Scientist: What is the target, and where does the binder sit on it?

Colleague: It is a bacterial DUF4258 domain-containing protein. The site spans helices rich in acidic residues, a strand and nearby loops. The binder is a nanobody, and numbering runs sequentially along each chain.

Scientist: Here is the target sequence: MPLREIQRLVNHGRYRYSQKVEDFIMDGYFDEDDLEHCILSAQRIYKRERDELGYAIHGMKYVILGRDTHGRPFYTVGKMLRSQHGRLYFFITAHQASRP

And this is the starting nanobody: QWQLVESGGGLVQAGGSLRLSCTASGFTLSLNSNGWYRQTAGNEREWVAFIFAKGVTYYADSVKGRFTISRDNAKNTVYLQMNSLKPEDTAVYYCATKRREIFGRDIYWGQGTPVTVSS

Structure prediction before any mutation:
């Protein structure tokens, strides 16, 4: 189940994020705790999209809605990648979400 | 040097309680996110409970309502209160702290403290 695997990867620190996400964190819009809380609080994958670059495991990007550490709706887009140390979750973008 | 030292593990009867402690040195726990993981032989470590830097807590479904994570900032210590213990809770429990890295975080681990729950 992709959600369980994504949650496992994130809980074990097996994730990285894009420059776009790094920029948001450095500018103070959210932090890594908000990313992790979003993934942990999610009950299901909201949406799956085809990965145009073709490097994603299963060829998919995942839109996951959860909550940030303040309980506010939070939106992440990410994909699973292979690395030399196994699977890795990669956050492409993230931000506060309006209601689903 | 960053160090995490766990204590409080041991042997307990099913239905009993234990309190695990994890004291940090070389860094301030409350500026970081902290948690407890557990591991049984032949399996990877599984997440149990987490306290974010801002104090929000989160629990694995298997322990909700039975375990409570808390932090004492003055003692630089995080705790796991384990109640209503079951044989399935038998594991080595590891304290962990998440450390910022470029474009992500890594996990800093303690040495582990064994917990055995007998029927």
């Amino acid at each position: 189940m992709p959600l369980r695997e994504i949650q496992r990867l994130v809980n074990h620190g097996r994730y990285r994020y894009s420059q776009k996400v790094e920029d948001f964190i450095m500018d103070g819009y959210f932090d890594e705790d908000d990313l992790e809380h979003c993934i942990l609080s999610a009950q299901r994958i909201y949406k799956r999209e085809r990965d145009e670059l073709g490097y994603a495991i299963h060829g998919m990007k995942y839109v996951i809605l959860g909550r940030d550490t303040h309980g506010r709706p939070f939106y992440t887009v990410g994909k699973m990648l292979r690395s030399q140390h196994g699977r890795l979750y990669f956050f492409i973008t993230a931000h506060q979400a309006s209601r689903p | 040097q960053w160090q995490l030292v766990e204590s409080g593990g041991g042997l307990v009867q099913a239905g009993g309680s234990l309190r695990l402690s994890c004291t940090a040195s070389g860094f301030t726990l409350s500026l970081n996110s902290n948690g407890w993981y557990r591991q049984t032989a032949g399996n990877e470590r599984e997440w149990v409970a987490f306290i974010f830097a801002k104090g929000v807590t989160y629990y694995a479904d298997s322990v909700k309502g039975r375990f409570t994570i808390s932090r004492d900032n003055a003692k630089n210590t995080v705790y796991l209160q384990m109640n209503s213990l079951k044989p399935e809770d038998t594991a080595v429990y590891y304290c962990a702290t998440k450390r910022r890295e470029i474009f992500g975080r890594d996990i800093y681990w303690g040495q582990g403290t064994p917990v055995t729950v007998s029927s």

How are the variants judged?

Colleague: Structures and effects are computed rather than measured, by a model that predicts each complex and scores its interface.

Scientist: What does F52L do in the binder's CDR2?

Colleague: It is predicted to be deleterious, so the starting design remains the current lead. F52 lies against target D33, H37 and T69. Leucine may cover that surface less well, but the variant cannot be placed reliably.

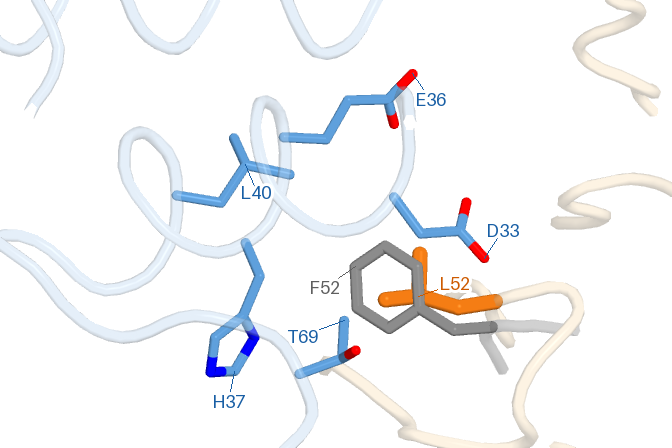
F52L beside target D33, H37 and T69, with the old side chain gray, the new one orange and target residues blue. Dashes in these pictures mark polar contacts in a single prediction; the description keeps to bonds found in a majority of the models.

Scientist: And S33R+R105V, in CDR1 and CDR3?

Colleague: Predicted binding is improved, and this becomes the current lead. Binder position 33 trades a hydrogen bond to target D33 for a salt bridge with E36. Position 105 gives up salt bridges to target D33 and E36, while valine fits against G13, Y15 and E32. The positive charge seems to be usefully relocated, though neither swap can take sole credit.

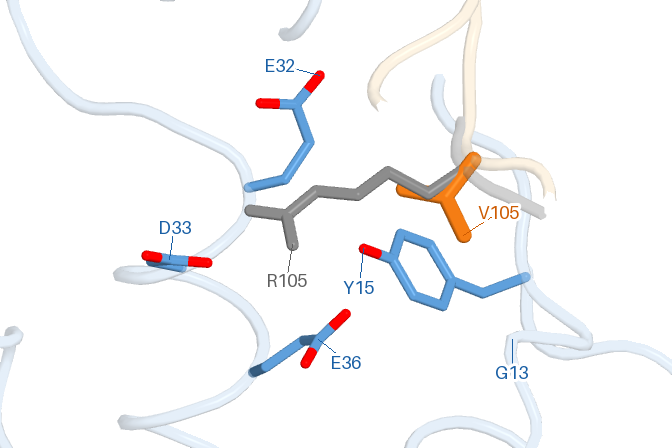
R105V with target G13, Y15, E32, D33 and E36.

Scientist: What about R33A+F103G?

Colleague: It is inferior to the current lead by the score. Alanine loses the bridge to target E36. Glycine, in CDR3, keeps the backbone hydrogen bond to target Y17 but loses the ring's packing on Y17, S18, Q19 and E22. Either loss could be responsible.

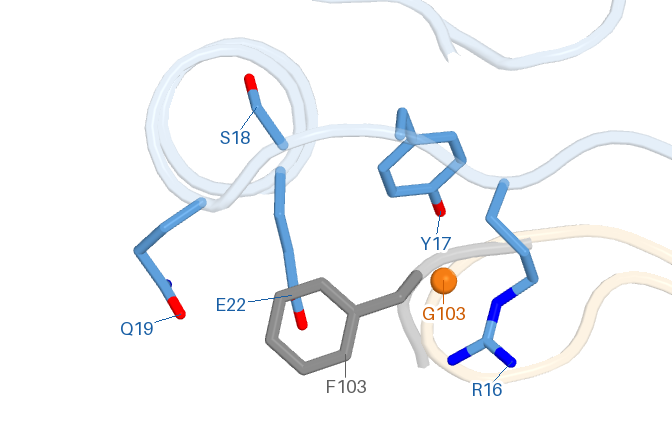
F103G near target Y17, S18, Q19 and E22.

Scientist: How does R33A+K98L fare?

Colleague: Predicted binding is reduced. R33 and CDR3's K98 both pair with target E36, and both charges are removed. That plausibly matters against an acidic helix, although the new geometry is uncertain.

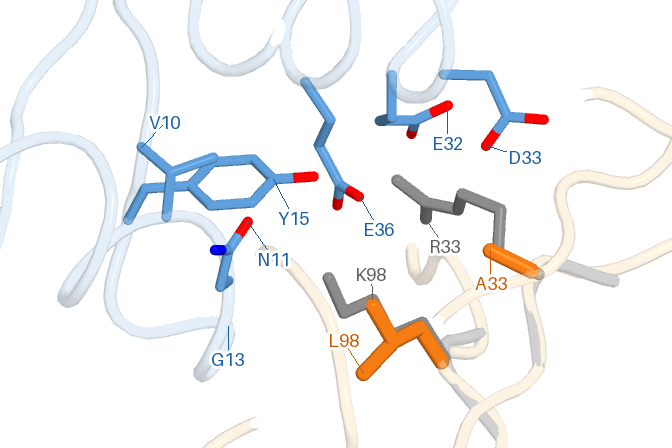
R33A+K98L laid onto the earlier design's pose, near target E32, D33 and E36.

Scientist: And R33N alone?

Colleague: That is predicted to be strongly deleterious. Asparagine is shorter and uncharged, so it cannot reproduce the salt bridge to target E36. This is a likely cause, but there is no dependable pose to check.

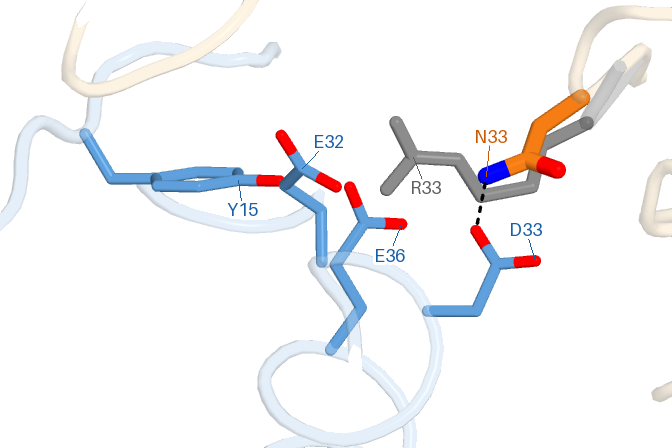
R33N with target Y15, E32, D33 and E36.

Scientist: What happens with F50Y+F52W in CDR2?

Colleague: It is far inferior by the score. In the current lead, F50 touches target N11, and F52 rests on D33, E36, H37 and L40. The added hydroxyl or larger ring may not fit, though the model settles on no clear arrangement.

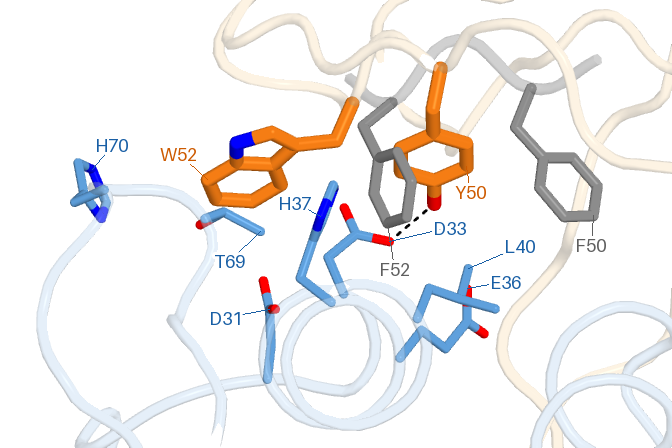
F50Y+F52W near target D33, E36, H37 and L40.

Scientist: How about K54L+F103Y, in CDR2 and CDR3?

Colleague: Predicted binding is greatly improved, making this the current lead. K54 hydrogen-bonds to target T69 and touches H70, whereas leucine packs against both. Tyrosine keeps the backbone bond to target Y17 and adds a hydrogen bond to Q19. Binder W47 and F50 also gain contact with target L40. This pair alone cannot show which swap matters more.

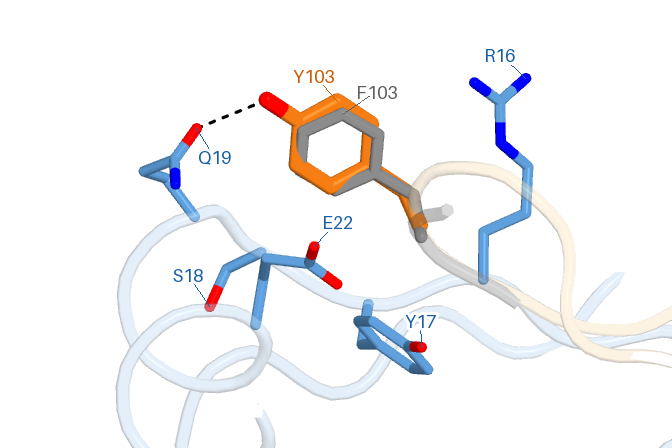
F103Y beside target Y17, Q19 and E22.

Scientist: What does Y58L do in CDR2?

Colleague: It is predicted to be beneficial and is carried into the current lead. Leucine loses tyrosine's hydrogen bond to target H37 but still sits against H37 and L40. Elsewhere, binder K98 gains a salt bridge to target E32, and the binder's A53 backbone bonds to target D33. The smaller side chain may let the nanobody settle differently on the helix.

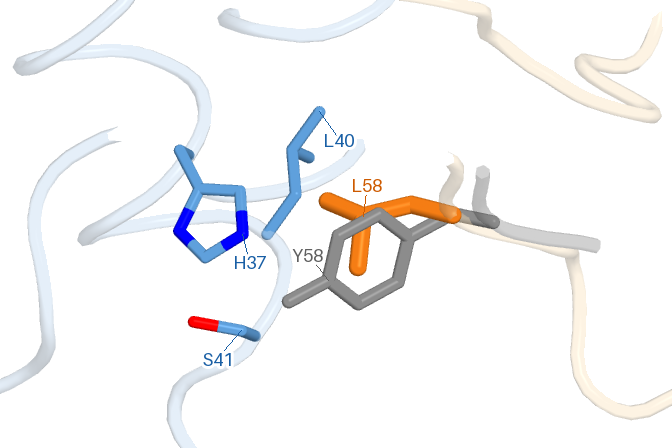
Y58L with target H37, L40 and S41.

Scientist: And Y103F?

Colleague: Predicted binding is essentially unchanged, so the current lead keeps tyrosine. Phenylalanine loses the hydrogen bond to target Q19 but retains the backbone bond to Y17 and packing on Q19 and E22. The hydroxyl looks dispensable, which suggests that K54L drives the earlier gain.

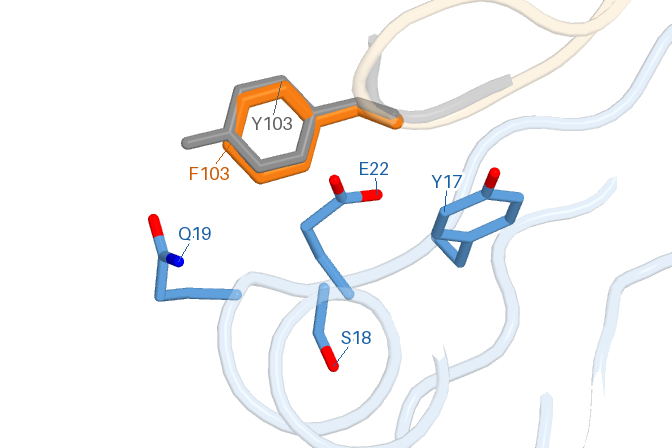
Y103F near target Y17, S18, Q19 and E22.

Scientist: What about Y103E?

Colleague: It is predicted to be neutral and is not adopted. Glutamate only grazes target R16, giving up the contacts with Y17, Q19 and E22. The contacts do not explain why that costs so little.

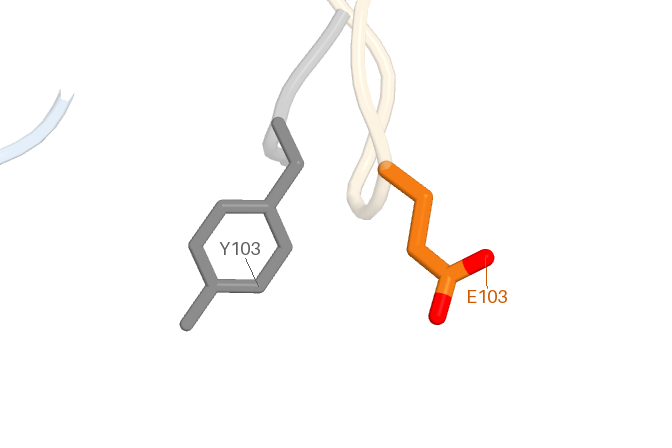
Y103E with the old binder laid onto the new pose and no target residue close enough to draw.

Scientist: How does V56T+K98Q fare, in CDR2 and CDR3?

Colleague: By the score, it is inferior. Threonine replaces valine's packing on target H37 and T69 with a hydrogen bond to the T69 backbone. Glutamine replaces salt bridges to target E32, D33 and E36 with a hydrogen bond to D33. Lost charge, lost packing or both could account for it.

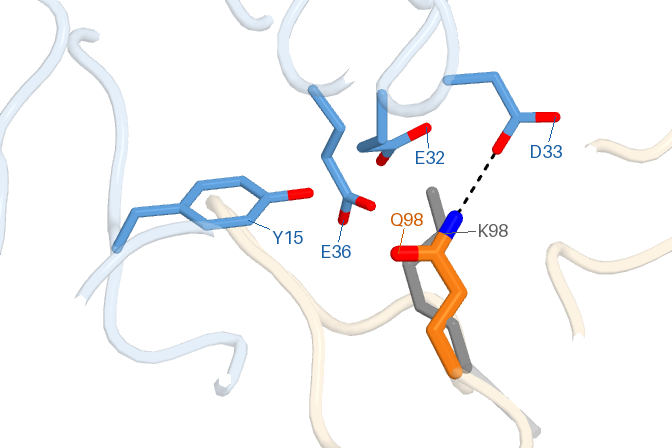
K98Q with target Y15, E32, D33 and E36.

Scientist: And F52N+R100K?

Colleague: Predicted binding is sharply reduced, with no trustworthy pose. Asparagine removes the ring covering target D33, E36, H37 and T69. Lysine keeps the charge of CDR3's R100 but may not reproduce its bridge to target E32. I suspect the ring, given F52L, but the swaps are not separated.

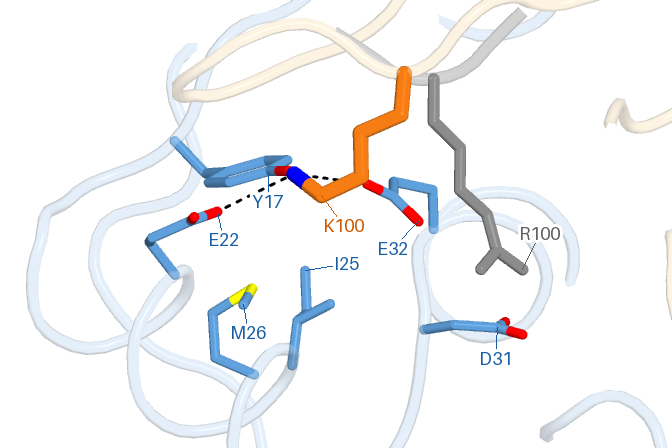
R100K near target Y17, D31 and E32.

Scientist: What happens with R33A+L58Y?

Colleague: The pair is predicted to be highly deleterious. Alanine loses the bridge to target E36, and although tyrosine regains its hydrogen bond to H37, binder F50 comes away from target N11 and L40. Both swaps probably contribute, since one undoes a favorable change.

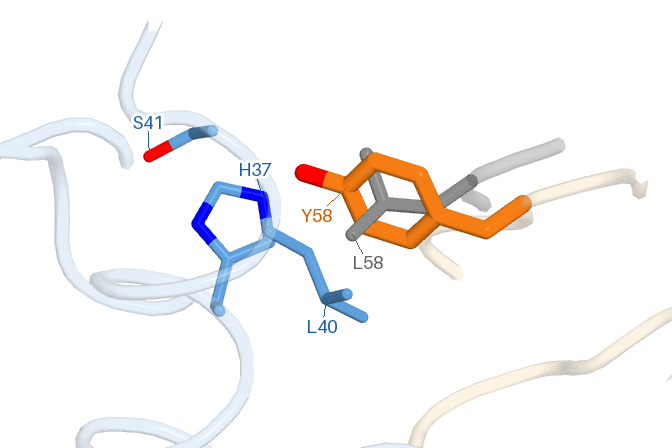
L58Y beside target H37, L40 and S41.

Scientist: And V105R by itself?

Colleague: It is inferior by the score. Arginine keeps contact with target G13 and Y15, adding hydrogen bonds to both and a salt bridge to E32. However, it approaches the positive target R16, while binder R100 loses its bridge to E32 and binder Y103 its backbone bond to Y17. New polar contacts apparently need not repay the disturbance around them.

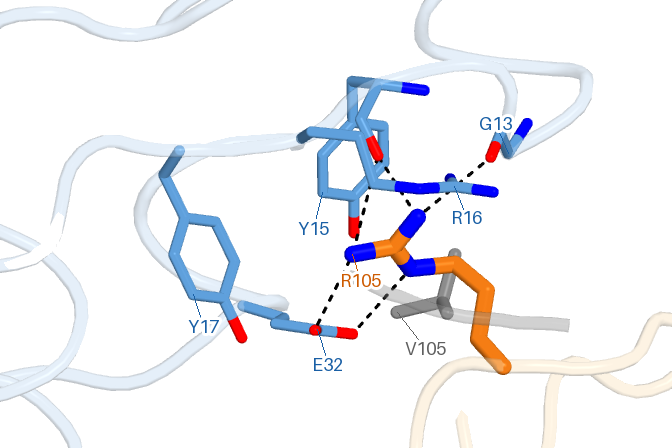
V105R with target G13, Y15, R16, Y17 and E32.

Scientist: What does Y103G do?

Colleague: Predicted binding stays about the same, and the current lead stands. Tyrosine's contacts with target Y17, Q19 and E22 give way to a backbone hydrogen bond to E22. This side chain seems to matter little, which points toward R33A as the liability in R33A+F103G.

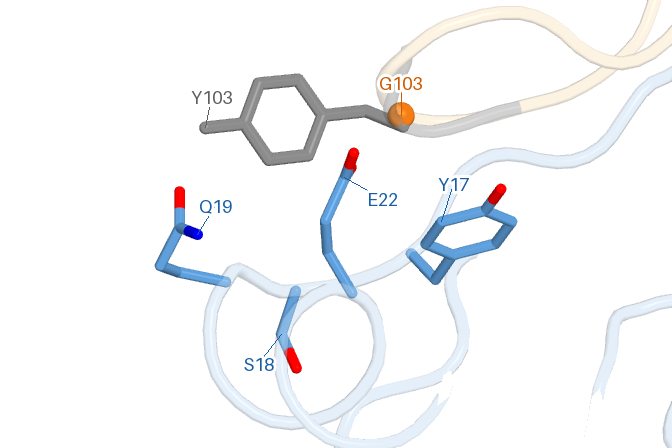
Y103G near target Y17, S18, Q19 and E22.

Scientist: How about R100L+G104L in CDR3?

Colleague: That is predicted to be deleterious. L100 still touches target E32 but cannot form a salt bridge. L104 only brushes target R16, and the backbone bonds from binder positions 103 and 104 to target Y17 disappear. The loop may need the charge, glycine's flexibility or both.

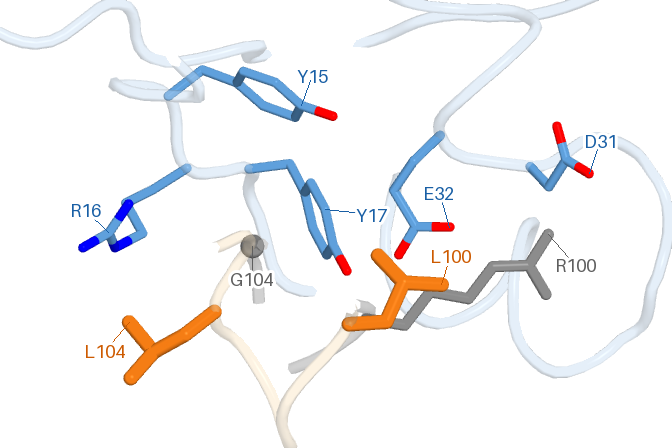
R100L+G104L with target R16, Y17 and E32.

Scientist: And V105W+I107T, in the same loop?

Colleague: The score ranks it far inferior. Tryptophan touches target E32 but loses valine's contacts with G13 and Y15, while threonine fails to hold isoleucine's place on H12 and G13. Excess bulk at one position or added polarity at the other may unseat this stretch.

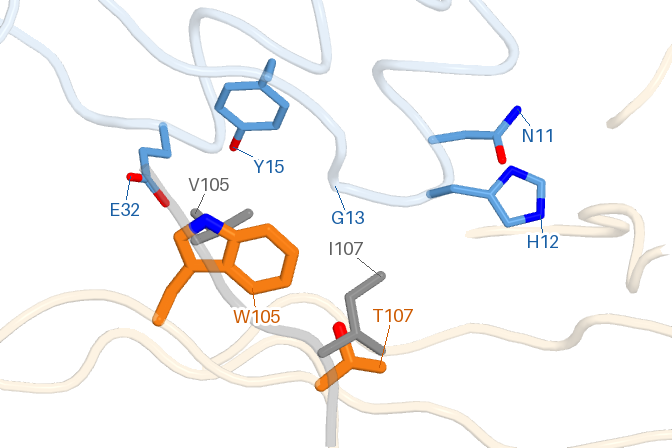
V105W+I107T near target H12, G13, Y15 and E32.

Scientist: What about R33Y?

Colleague: Predicted binding is greatly reduced. Tyrosine hardly reaches target D33 and E36, so arginine's bridge to E36 is gone, and binder K98 also loses its bridge to target E32. As with asparagine, an uncharged side chain appears to be a poor substitute.

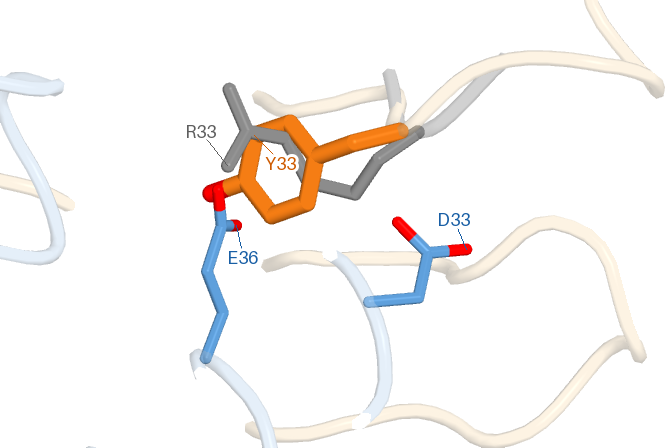
R33Y beside target D33 and E36.

Scientist: Which design is best overall?

Colleague: The one carrying S33R+K54L+Y58L+F103Y+R105V. It is far superior to the start by the score, and its interface is confidently predicted. Its sequence is: QWQLVESGGGLVQAGGSLRLSCTASGFTLSLNRNGWYRQTAGNEREWVAFIFALGVTLYADSVKGRFTISRDNAKNTVYLQMNSLKPEDTAVYYCATKRREIYGVDIYWGQGTPVTVSS

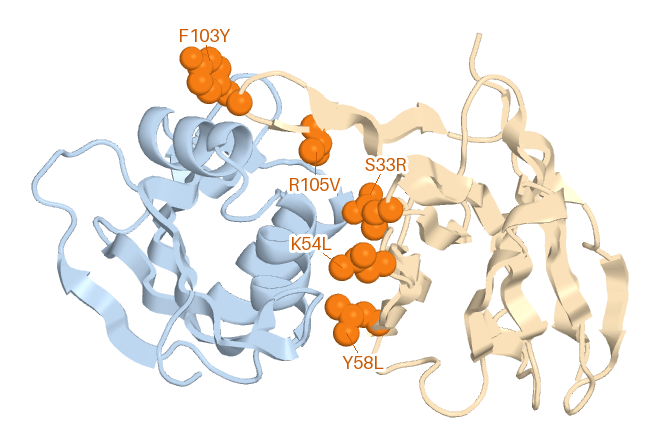
The whole final complex, with the target pale blue, the binder pale orange and side chains that differ from the start as orange spheres.

Scientist: So what does this target want from a binder?

Colleague: The predictions favor positive charge facing target E32, D33 and E36. Arginine at binder position 33 has the clearest support, while the case for K98 and R100 rests on paired swaps. Alongside, they favor a nonpolar CDR2 face over target H37, L40, T69 and H70, with phenylalanine at 52, leucine at 54 and 58, and possibly valine at 56. In CDR3, valine at 105 and probably isoleucine at 107 suit the surface around target G13, and glycine at 104 may help the backbone meet Y17. Position 103 is permissive, accepting tyrosine, phenylalanine, glutamate or glycine.

They argue against uncharged residues at binder position 33, against replacing F52, and against arginine or perhaps other bulky side chains at 105, near target R16.